# Fitting a minibinder to an actinomycete lipoprotein

The surface this binder covers, on a lipoprotein from Actinomycetes, spans several strands, their neighbouring loops and parts of nearby helices. It mixes aromatic rings and glycines with charges of both signs. The binder is a 90-residue helical miniprotein.

Target sequence: MGVVSALVALVSGLTGCGSGARQCEELYATVIGAVDGVASVDAECSQQFGGGWERVDVHLATNDADGARTIGEEVLKAVAAEPDMEPLWATPRAYYLEDGTEATIGLRDLGFNGVPTVREVREHYGIEP

Starting binder: DLEELFKELFYSLRKILQNRGEENEEDYEEAKEYLSLIFGEEEGEIYFDIVKEKIEEYEKEGYYDDYEKGKEFLNEIMGEIYLLYYLKYV

Here is the predicted structure of the unmutated complex.
């Protein structure tokens, strides 16, 4: 027999009305949308028992791949500078050029180990919001 | 402290899933460290090996870009970890 097969009933957060998730989504859209070169933001947040899940996709107003990397770094800094961003929230998962092609932001070249959390970006740049 | 360890484990596993199938030994080592802090080194490593195998199977199915599947998968893993902790220590 393998690992314990009995699943505990999911202890889902019964967050009141989901207002925290909408506030999270609106905050990402507002903060990231204000960055020069960002055309739109798709943010999905959920509040779950044990933690949350943030999925943020950024649509850029350029087809210049090098420009996309610059904008991506500015997005990370803007998110990290916003005091209402929770430290363990995820920064954007994906960036898309204007033509819909996924851009490479070069997170490893910036010194990140994959998609960073807000806290990791704050520590990386020494940002205290 | 224990609540913080579970929270950090949750987010380290989420980070692995959000890397969209890219292997990152540092993220896996971080998750292993949190499991070891929760369960002790021997059992923590055993549980980590099981979790890693489940993640690898999940990623082979191509579901890592499916938002709802990723949430469900992470919740199932965390539920199993909470249950194991409860049965062992409580």
């Amino acid at each position: 027999m393998g690992v314990v097969s009995a699943l505990v009933a999911l202890v889902s957060g019964l967050t009141g009305c989901g207002s925290g998730a909408r506030q999270c989504e609106e905050l990402y859209a507002t903060v990231i949308g204000a960055v020069d070169g960002v055309a739109s933001v798709d943010a999905e947040c959920s509040q779950q028992f044990g933690g949350g899940w943030e999925r943020v996709d950024v649509h850029l107003a350029t087809n210049d791949a090098d420009g996309a990397r610059t904008i991506g770094e500015e997005v990370l800094k803007a998110v990290a500078a916003e005091p209402d961003m929770e430290p363990l929230w995820a920064t954007p998962r994906a960036y898309y050029l204007e033509d819909g092609t996924e851009a490479t932001i070069g997170l490893r070249d910036l010194g990140f180990n994959g998609v960073p959390t807000v806290r990791e970006v704050r520590e990386h740049y020494g940002i205290e919001p | 402290d224990l609540e913080e360890l579970f929270k950090e484990l949750f987010y380290s596993l989420r980070k692995i899933l959000q890397n969209r199938g890219e292997e990152n030994e540092e993220d896996y080592e971080e998750a292993k460290e949190y499991l070891s802090l929760i369960f002790g080194e021997e059992e923590g490593e055993i549980y980590f090996d099981i979790v890693k195998e489940k993640i690898e199977e999940y990623e082979k199915e191509g579901y890592y870009d499916d938002y709802e599947k990723g949430k469900e998968f992470l919740n199932e893993i965390m539920g199993e970890i909470y249950l194991l902790y409860y049965l062992k220590y409580v």

Every structure and binding effect described here comes from computation rather than measurement. Each design is built on, and compared with, the best one so far, called the working design. Mutations always refer to the binder.

## 1. Y67D

Is Y67D, in helix 4, expected to increase the binder's affinity for the target?

Result: Yes, a large increase is expected. The starting binder cannot be placed reliably on the target, but this one can. D67 rests against target W53, hydrogen-bonds to it and forms a salt bridge with target R55. A small acid probably suits that arginine better than a bulky, neutral tyrosine. This becomes the working design.

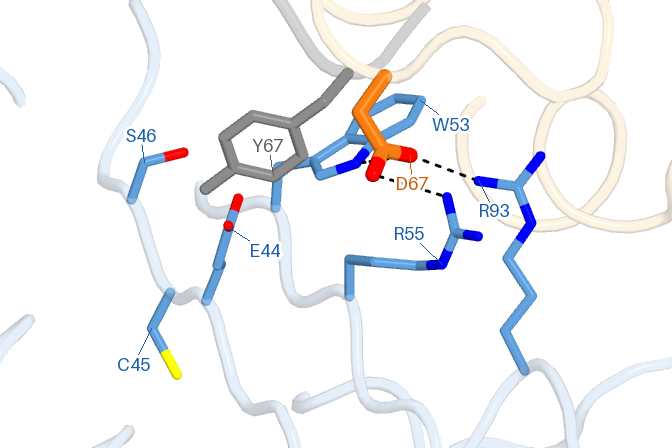
Y67D near target W53, R55 and R93, with the old side chain gray, the new one orange and target residues blue. Throughout, dashed lines are the polar contacts of just the one model drawn; the text follows the consensus of the predictions, so the two can differ.

## 2. G70A

Is G70A, also in helix 4, affinity-enhancing, affinity-reducing or affinity-neutral?

Result: Affinity-enhancing, as modelled. Glycine only grazes target W53, whereas alanine sits against it. The added methyl group plausibly fills a small gap and may also steady the helix. An unfavorable approach between binder E30 and target E120 disappears too. G70A is carried forward.

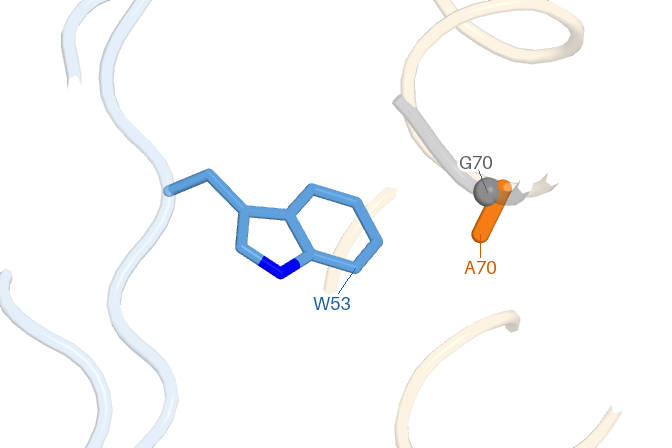
G70A beside target W53.

## 3. K71F

Would K71F, in helix 4, hurt the binder's grip on the target?

Result: Yes, predicted binding is much weaker. Lysine lies along target Q48 and W53 and hydrogen-bonds to target S46. Phenylalanine touches these and target G52 but cannot make the bond. Binder L17 gains contact with target W53, while binder F10 and Y11 lose target Q48 and G51, respectively. The rigid ring may shift how helix 1 sits. K71 stays.

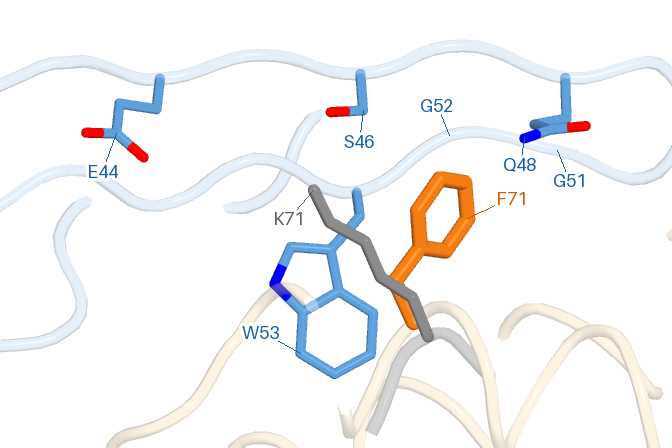
K71F among target S46, Q48, G52 and W53.

## 4. Q18E, D65E, D67N and K71Y

Are Q18E in helix 1, D65E in a loop, and D67N and K71Y in helix 4 expected to raise affinity?

Result: No; a large decrease is expected. No dependable bound structure emerges. In the working design, binder Q18, D67 and K71 all touch target W53, and binder D65 and D67 both pair with target R93. Removing the charge at 67 could contribute, but this design cannot separate the causes. None is kept.

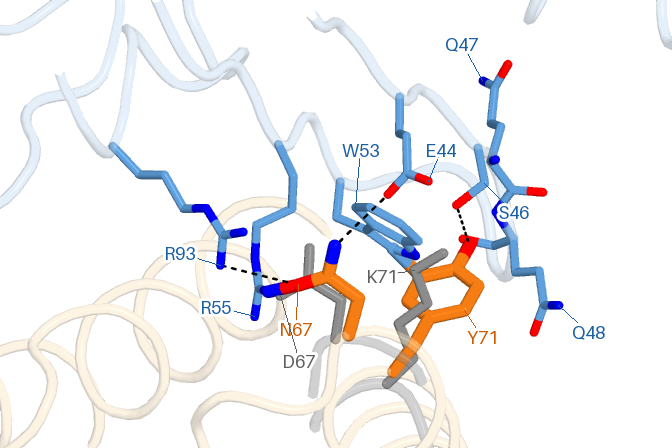
K71Y and D67N near target S46, Q48, W53, R55 and R93.

## 5. F10P, Q18V, E22Q and A70G

Taken together, do F10P, Q18V, E22Q and A70G enhance affinity, reduce it or leave it alone?

Result: They sharply reduce predicted affinity. The binder's placement becomes uncertain. Beforehand, its F10 lies against target Q48, G50 and G51, its Q18 and A70 touch target W53, and its loop residue E22 has no lasting partner. Proline may distort helix 1, and A70G undoes an earlier gain, though neither is isolated here. The set is discarded.

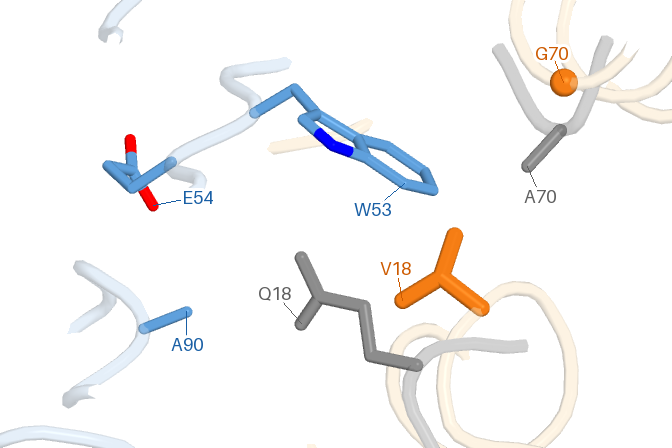
Q18V and A70G near target W53, E54 and A90, with the variant overlaid on the earlier design's pose.

## 6. K15R, Q18E, D65E and N75M

Would combining K15R, Q18E, D65E and N75M loosen the binder's grip?

Result: Yes, modelled binding weakens greatly. With no trustworthy new complex, only the old contacts can be read. Binder K15 and D65 form salt bridges with target E120 and R93, respectively, while binder Q18 and N75 hydrogen-bond to the target's E54 backbone and Q48. Several polar links are therefore at risk together. The working design stands.

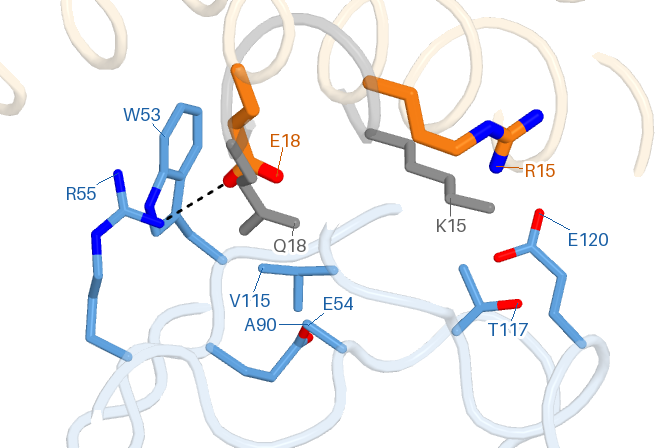
Q18E and K15R near target W53, E54, T117 and E120.

## 7. F10R

Is F10R, in helix 1, expected to increase affinity?

Result: No; a decrease is expected. Arginine keeps contact with target G50 and G51 and adds hydrogen bonds to the backbone of target G51 and G52, but loses target Q48. Binder R14 gains contact with target A90, and binder E30 again nears target E120. A flat ring probably covers this glycine-rich stretch better than a charged group that must shed water. F10 stays.

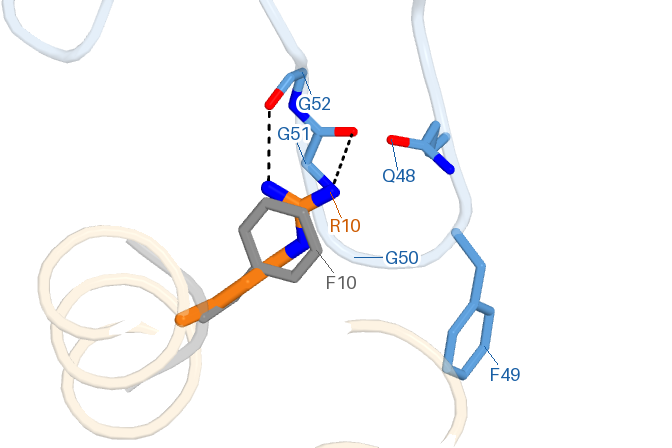
F10R beside target Q48, F49, G50, G51 and G52.

## 8. D67Y

Where does the reversion D67Y belong: affinity-enhancing, affinity-reducing or affinity-neutral?

Result: Strongly affinity-reducing in the prediction. Tyrosine still touches target W53 and R55, but the hydrogen bond to W53 and the salt bridges to target R55 and R93 vanish. Binder Q18 and R20 also lose polar links. Echoing design 1, this suggests that the site needs charge and hydrogen bonding as well as contact. D67 remains.

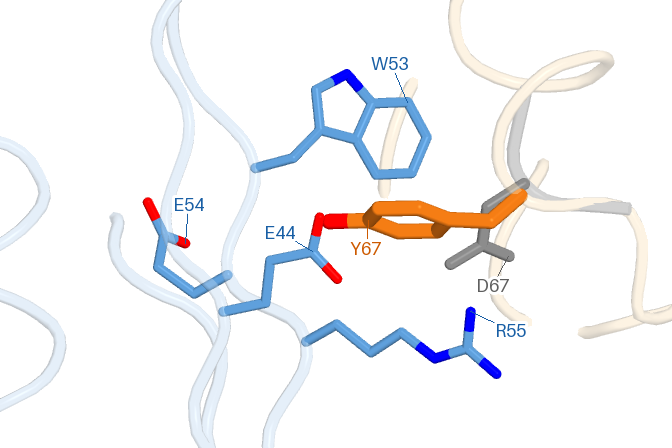
D67Y near target W53 and R55, with the old binder overlaid on the new pose.

## 9. K15E

Would K15E, in helix 1, hurt the binder's hold on the target?

Result: Yes, computed binding falls steeply. Lysine forms a salt bridge with target E120. Glutamate touches target T117 but puts a negative charge beside that same E120, which binder E30 also approaches. Trading attraction for repulsion is the likely cost, and K15 is retained.

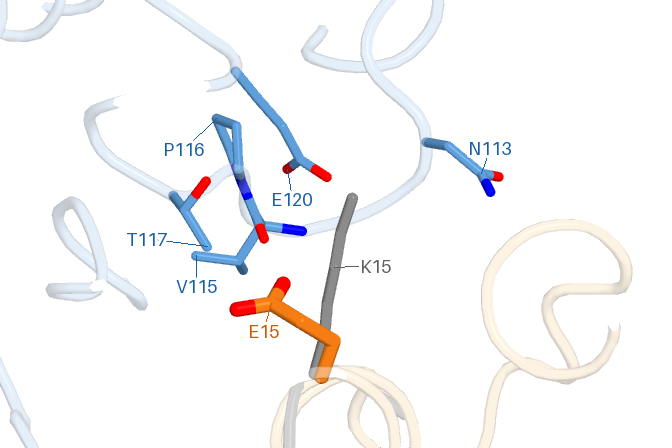
K15E near target T117 and E120.

## 10. R20E

Is the loop mutation R20E expected to raise affinity?

Result: No; a decrease is expected. Arginine pairs with target E102, although it also sits near the positive target R93. Glutamate gives up the pair and only brushes R93. Binder D65 gains a salt bridge with target R55, while binder E30 nears target E120. The gains apparently fail to cover the losses, so R20 stays.

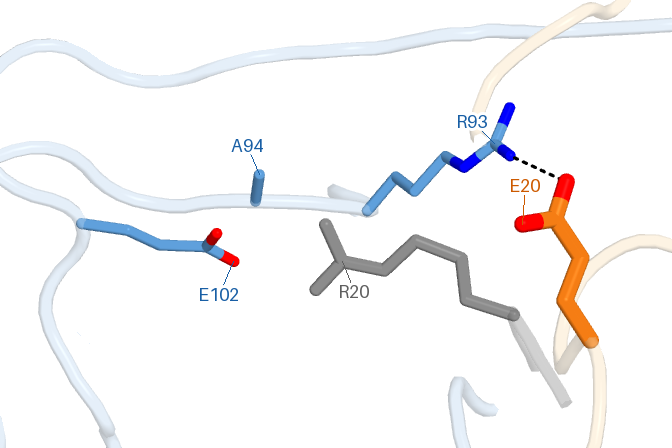
R20E near target R93, A94 and E102.

## 11. R14E, D27E, L74M and Y82L

Is the combination of R14E, D27E, L74M and Y82L affinity-enhancing, affinity-reducing or neutral?

Result: Affinity-reducing, by a wide predicted margin. The binder finds no convincing position. In the working design, R14 in helix 1 pairs with target E54, touches target W53 and hydrogen-bonds to the backbone of target G52 and L88. Binder L74 and Y82 contact target W53 and F49, respectively, and binder D27 skims target N113. R14E is a natural suspect, but the effects are entangled. All four are dropped.

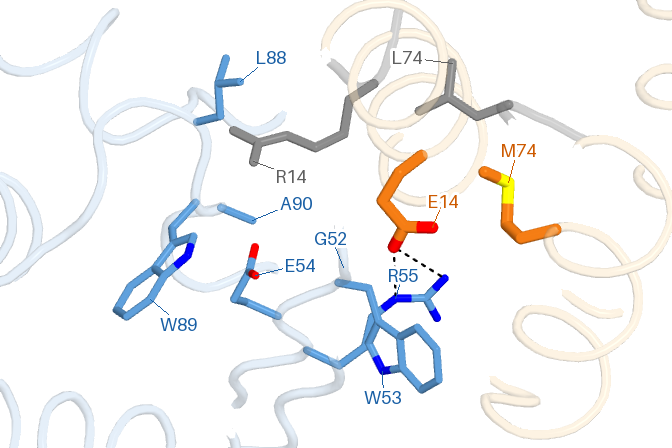
R14E and L74M near target G52, W53, E54 and L88.

## 12. Q18E

Would Q18E alone weaken the binder's grip?

Result: Yes, severely, according to the prediction. Glutamine rests on target W53 and hydrogen-bonds to the backbone of target E54; with glutamate, no reliable complex appears. The shapes are similar, so a negative charge near the acidic E54 is the likely problem. This mutation could by itself account for designs 4 and 6, without clearing their other changes. It is set aside.

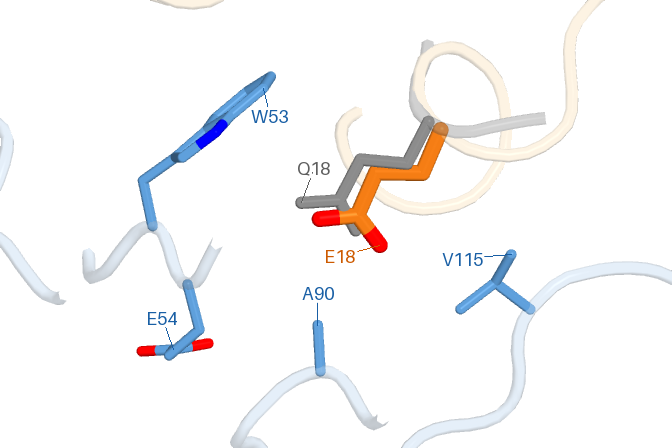
Q18E near target W53, E54, A90 and V115, with the variant overlaid on the earlier design's pose.

## 13. R14E

Is R14E on its own expected to increase affinity?

Result: No; a large decrease is expected. Glutamate still touches target W53 and finds a hydrogen bond to the target's E54 backbone. However, the salt bridge with E54 becomes a meeting of like charges, and the bonds to target G52 and L88 go. Among other shifts, binder Q18 leaves target W53 and binder K71 loses its bond to target S46. Arginine's charge and multiple hydrogen-bond donors seem to organise this patch, and it stays.

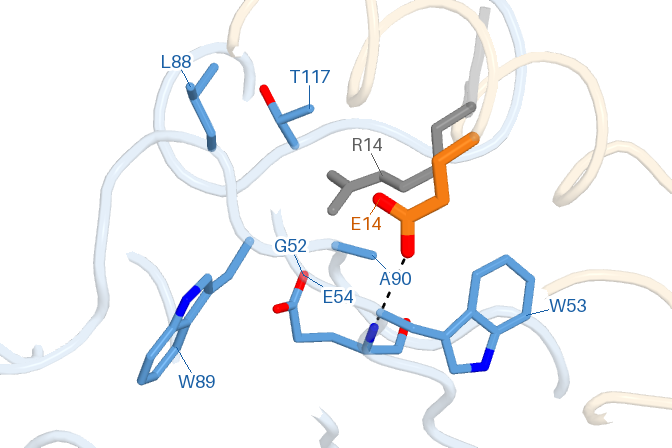
R14E among target G52, W53, E54 and L88.

## 14. Q18V, E22F, D27E and E76K

Do Q18V, E22F, D27E and E76K together count as affinity-enhancing, affinity-reducing or neutral?

Result: Affinity-enhancing in the prediction. Binder V18 gives up glutamine's backbone hydrogen bond but nestles against target W53 and R93. In the binder's loop, F22 lies against target R108, N113 and G114, where glutamate had no lasting partner. Binder E27, in helix 2, still only skims target N113, and position 76 in helix 4 remains without steady contact.

Elsewhere, binder N19 reaches target G114, binder D65 pairs with target R55, binder R20 no longer crowds target R93, and binder L74 loses target W53. New nonpolar contact at 18 and 22 is a plausible explanation, but no mutation is isolated. All four enter the working design.

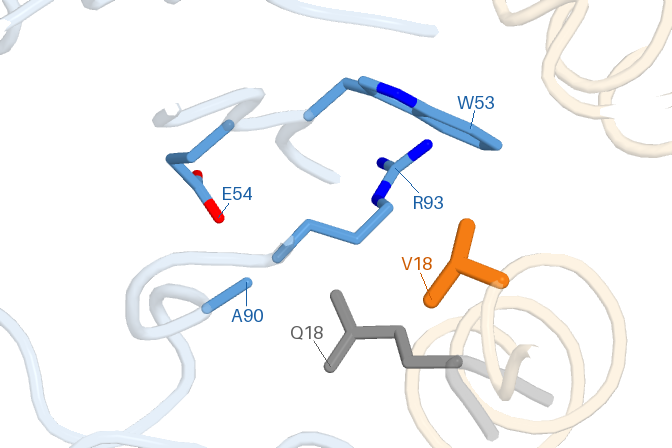
Q18V near target W53, E54, A90 and R93.

## 15. Y86F

Would Y86F, near the end of helix 4, hurt the binder's grip?

Result: No, predicted binding holds about steady. Either ring rests against target V3, suggesting that tyrosine's hydroxyl adds little here. The working design keeps Y86.

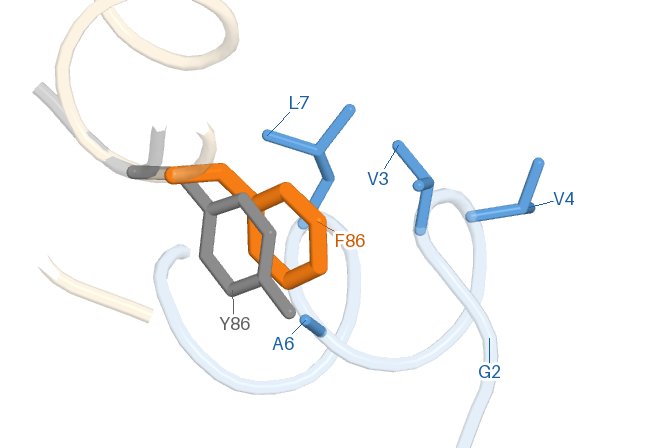
Y86F beside target V3, V4 and L7.

## 16. K71S

Is K71S expected to raise affinity?

Result: No; a large decrease is expected. Serine still touches target W53 but no longer reaches target Q48, and binder F10, Y11 and V18 each lose a contact. Lysine has no bond to target S46 in the current working design, so that bond cannot be the whole story. Together with K71F, this points to a need for length and flexibility. K71 stays.

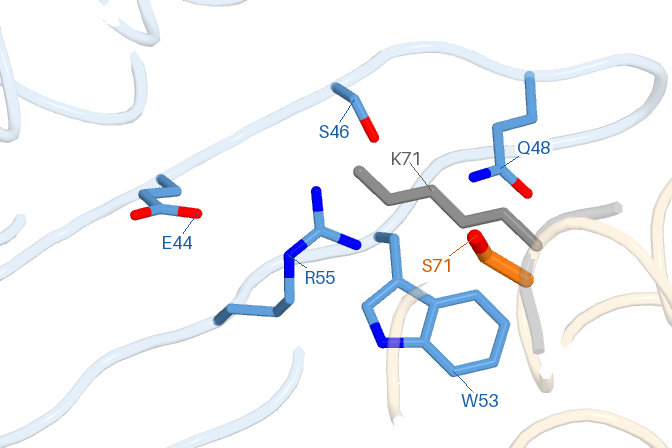
K71S near target S46, Q48 and W53.

## 17. F10S, R14Y, E23Y and K71F

Are F10S, R14Y, E23Y and K71F jointly affinity-enhancing, affinity-reducing or neutral?

Result: Strongly affinity-reducing, as computed. No clear bound arrangement remains. Binder E23, in a loop, has no regular partner to lose, but binder F10 covers target Q48 through G51, and binder R14 and K71 both contact target W53. K71F is already unfavorable alone in design 3, and replacing F10 and R14 may compound it. None is adopted.

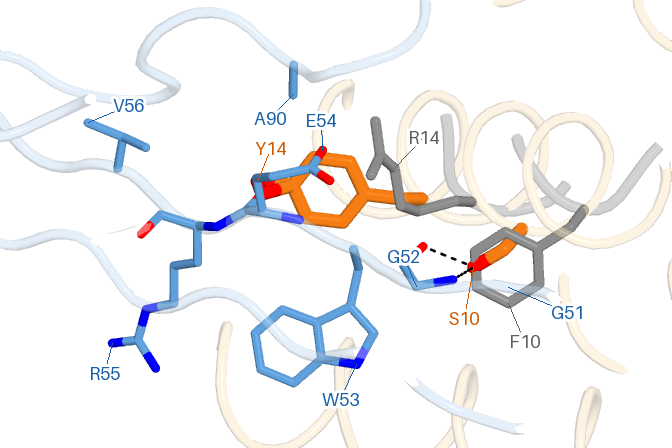
R14Y and F10S near target G51, G52, W53 and E54.

## The final design

Design 14 is the best overall, carrying Q18V, E22F, D27E, Y67D, G70A and E76K. It is predicted to bind far better than the starting binder, with a confidently modelled interface.

Final sequence: DLEELFKELFYSLRKILVNRGFENEEEYEEAKEYLSLIFGEEEGEIYFDIVKEKIEEYEKEGYYDDDEKAKEFLNKIMGEIYLLYYLKYV

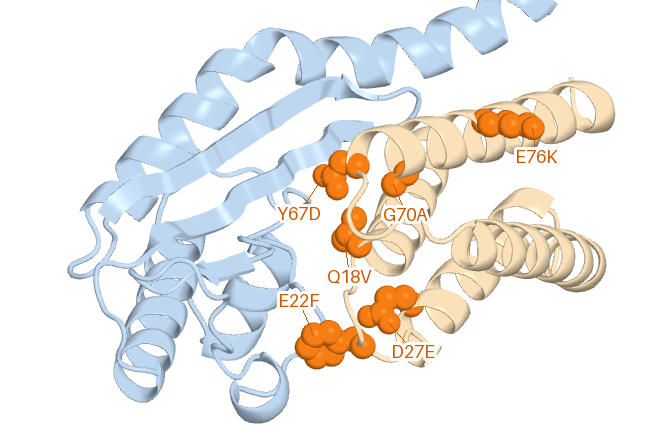
The final complex, with the target pale blue, the binder pale orange and side chains that differ from the start as orange spheres.

## What this target wants from a binder

The predictions favor surrounding target W53 from helices 1 and 4, using binder positions 14, 18, 67, 70 and 71. They prefer arginine at 14 for target E54 and nearby backbone, and aspartate at 67 for target R55 and R93. Alanine beats glycine at 70, and a long, flexible lysine suits 71. Position 18 accommodates uncharged glutamine or valine, the latter tested only alongside other mutations.

Around this core, they favor phenylalanine at binder position 10 over the target's glycine-rich stretch, and positive side chains at binder positions 15 and 20 facing target E120 and E102. Binder F22 extends the modelled interface, and binder N75, M78 and Y82 gather around target F49, though their individual contributions are untested.

The changes to avoid, on these predictions, are acids at binder positions 14, 15, 18 and 20, arginine at 10, tyrosine at 67, and either a bulky ring or a short side chain at 71.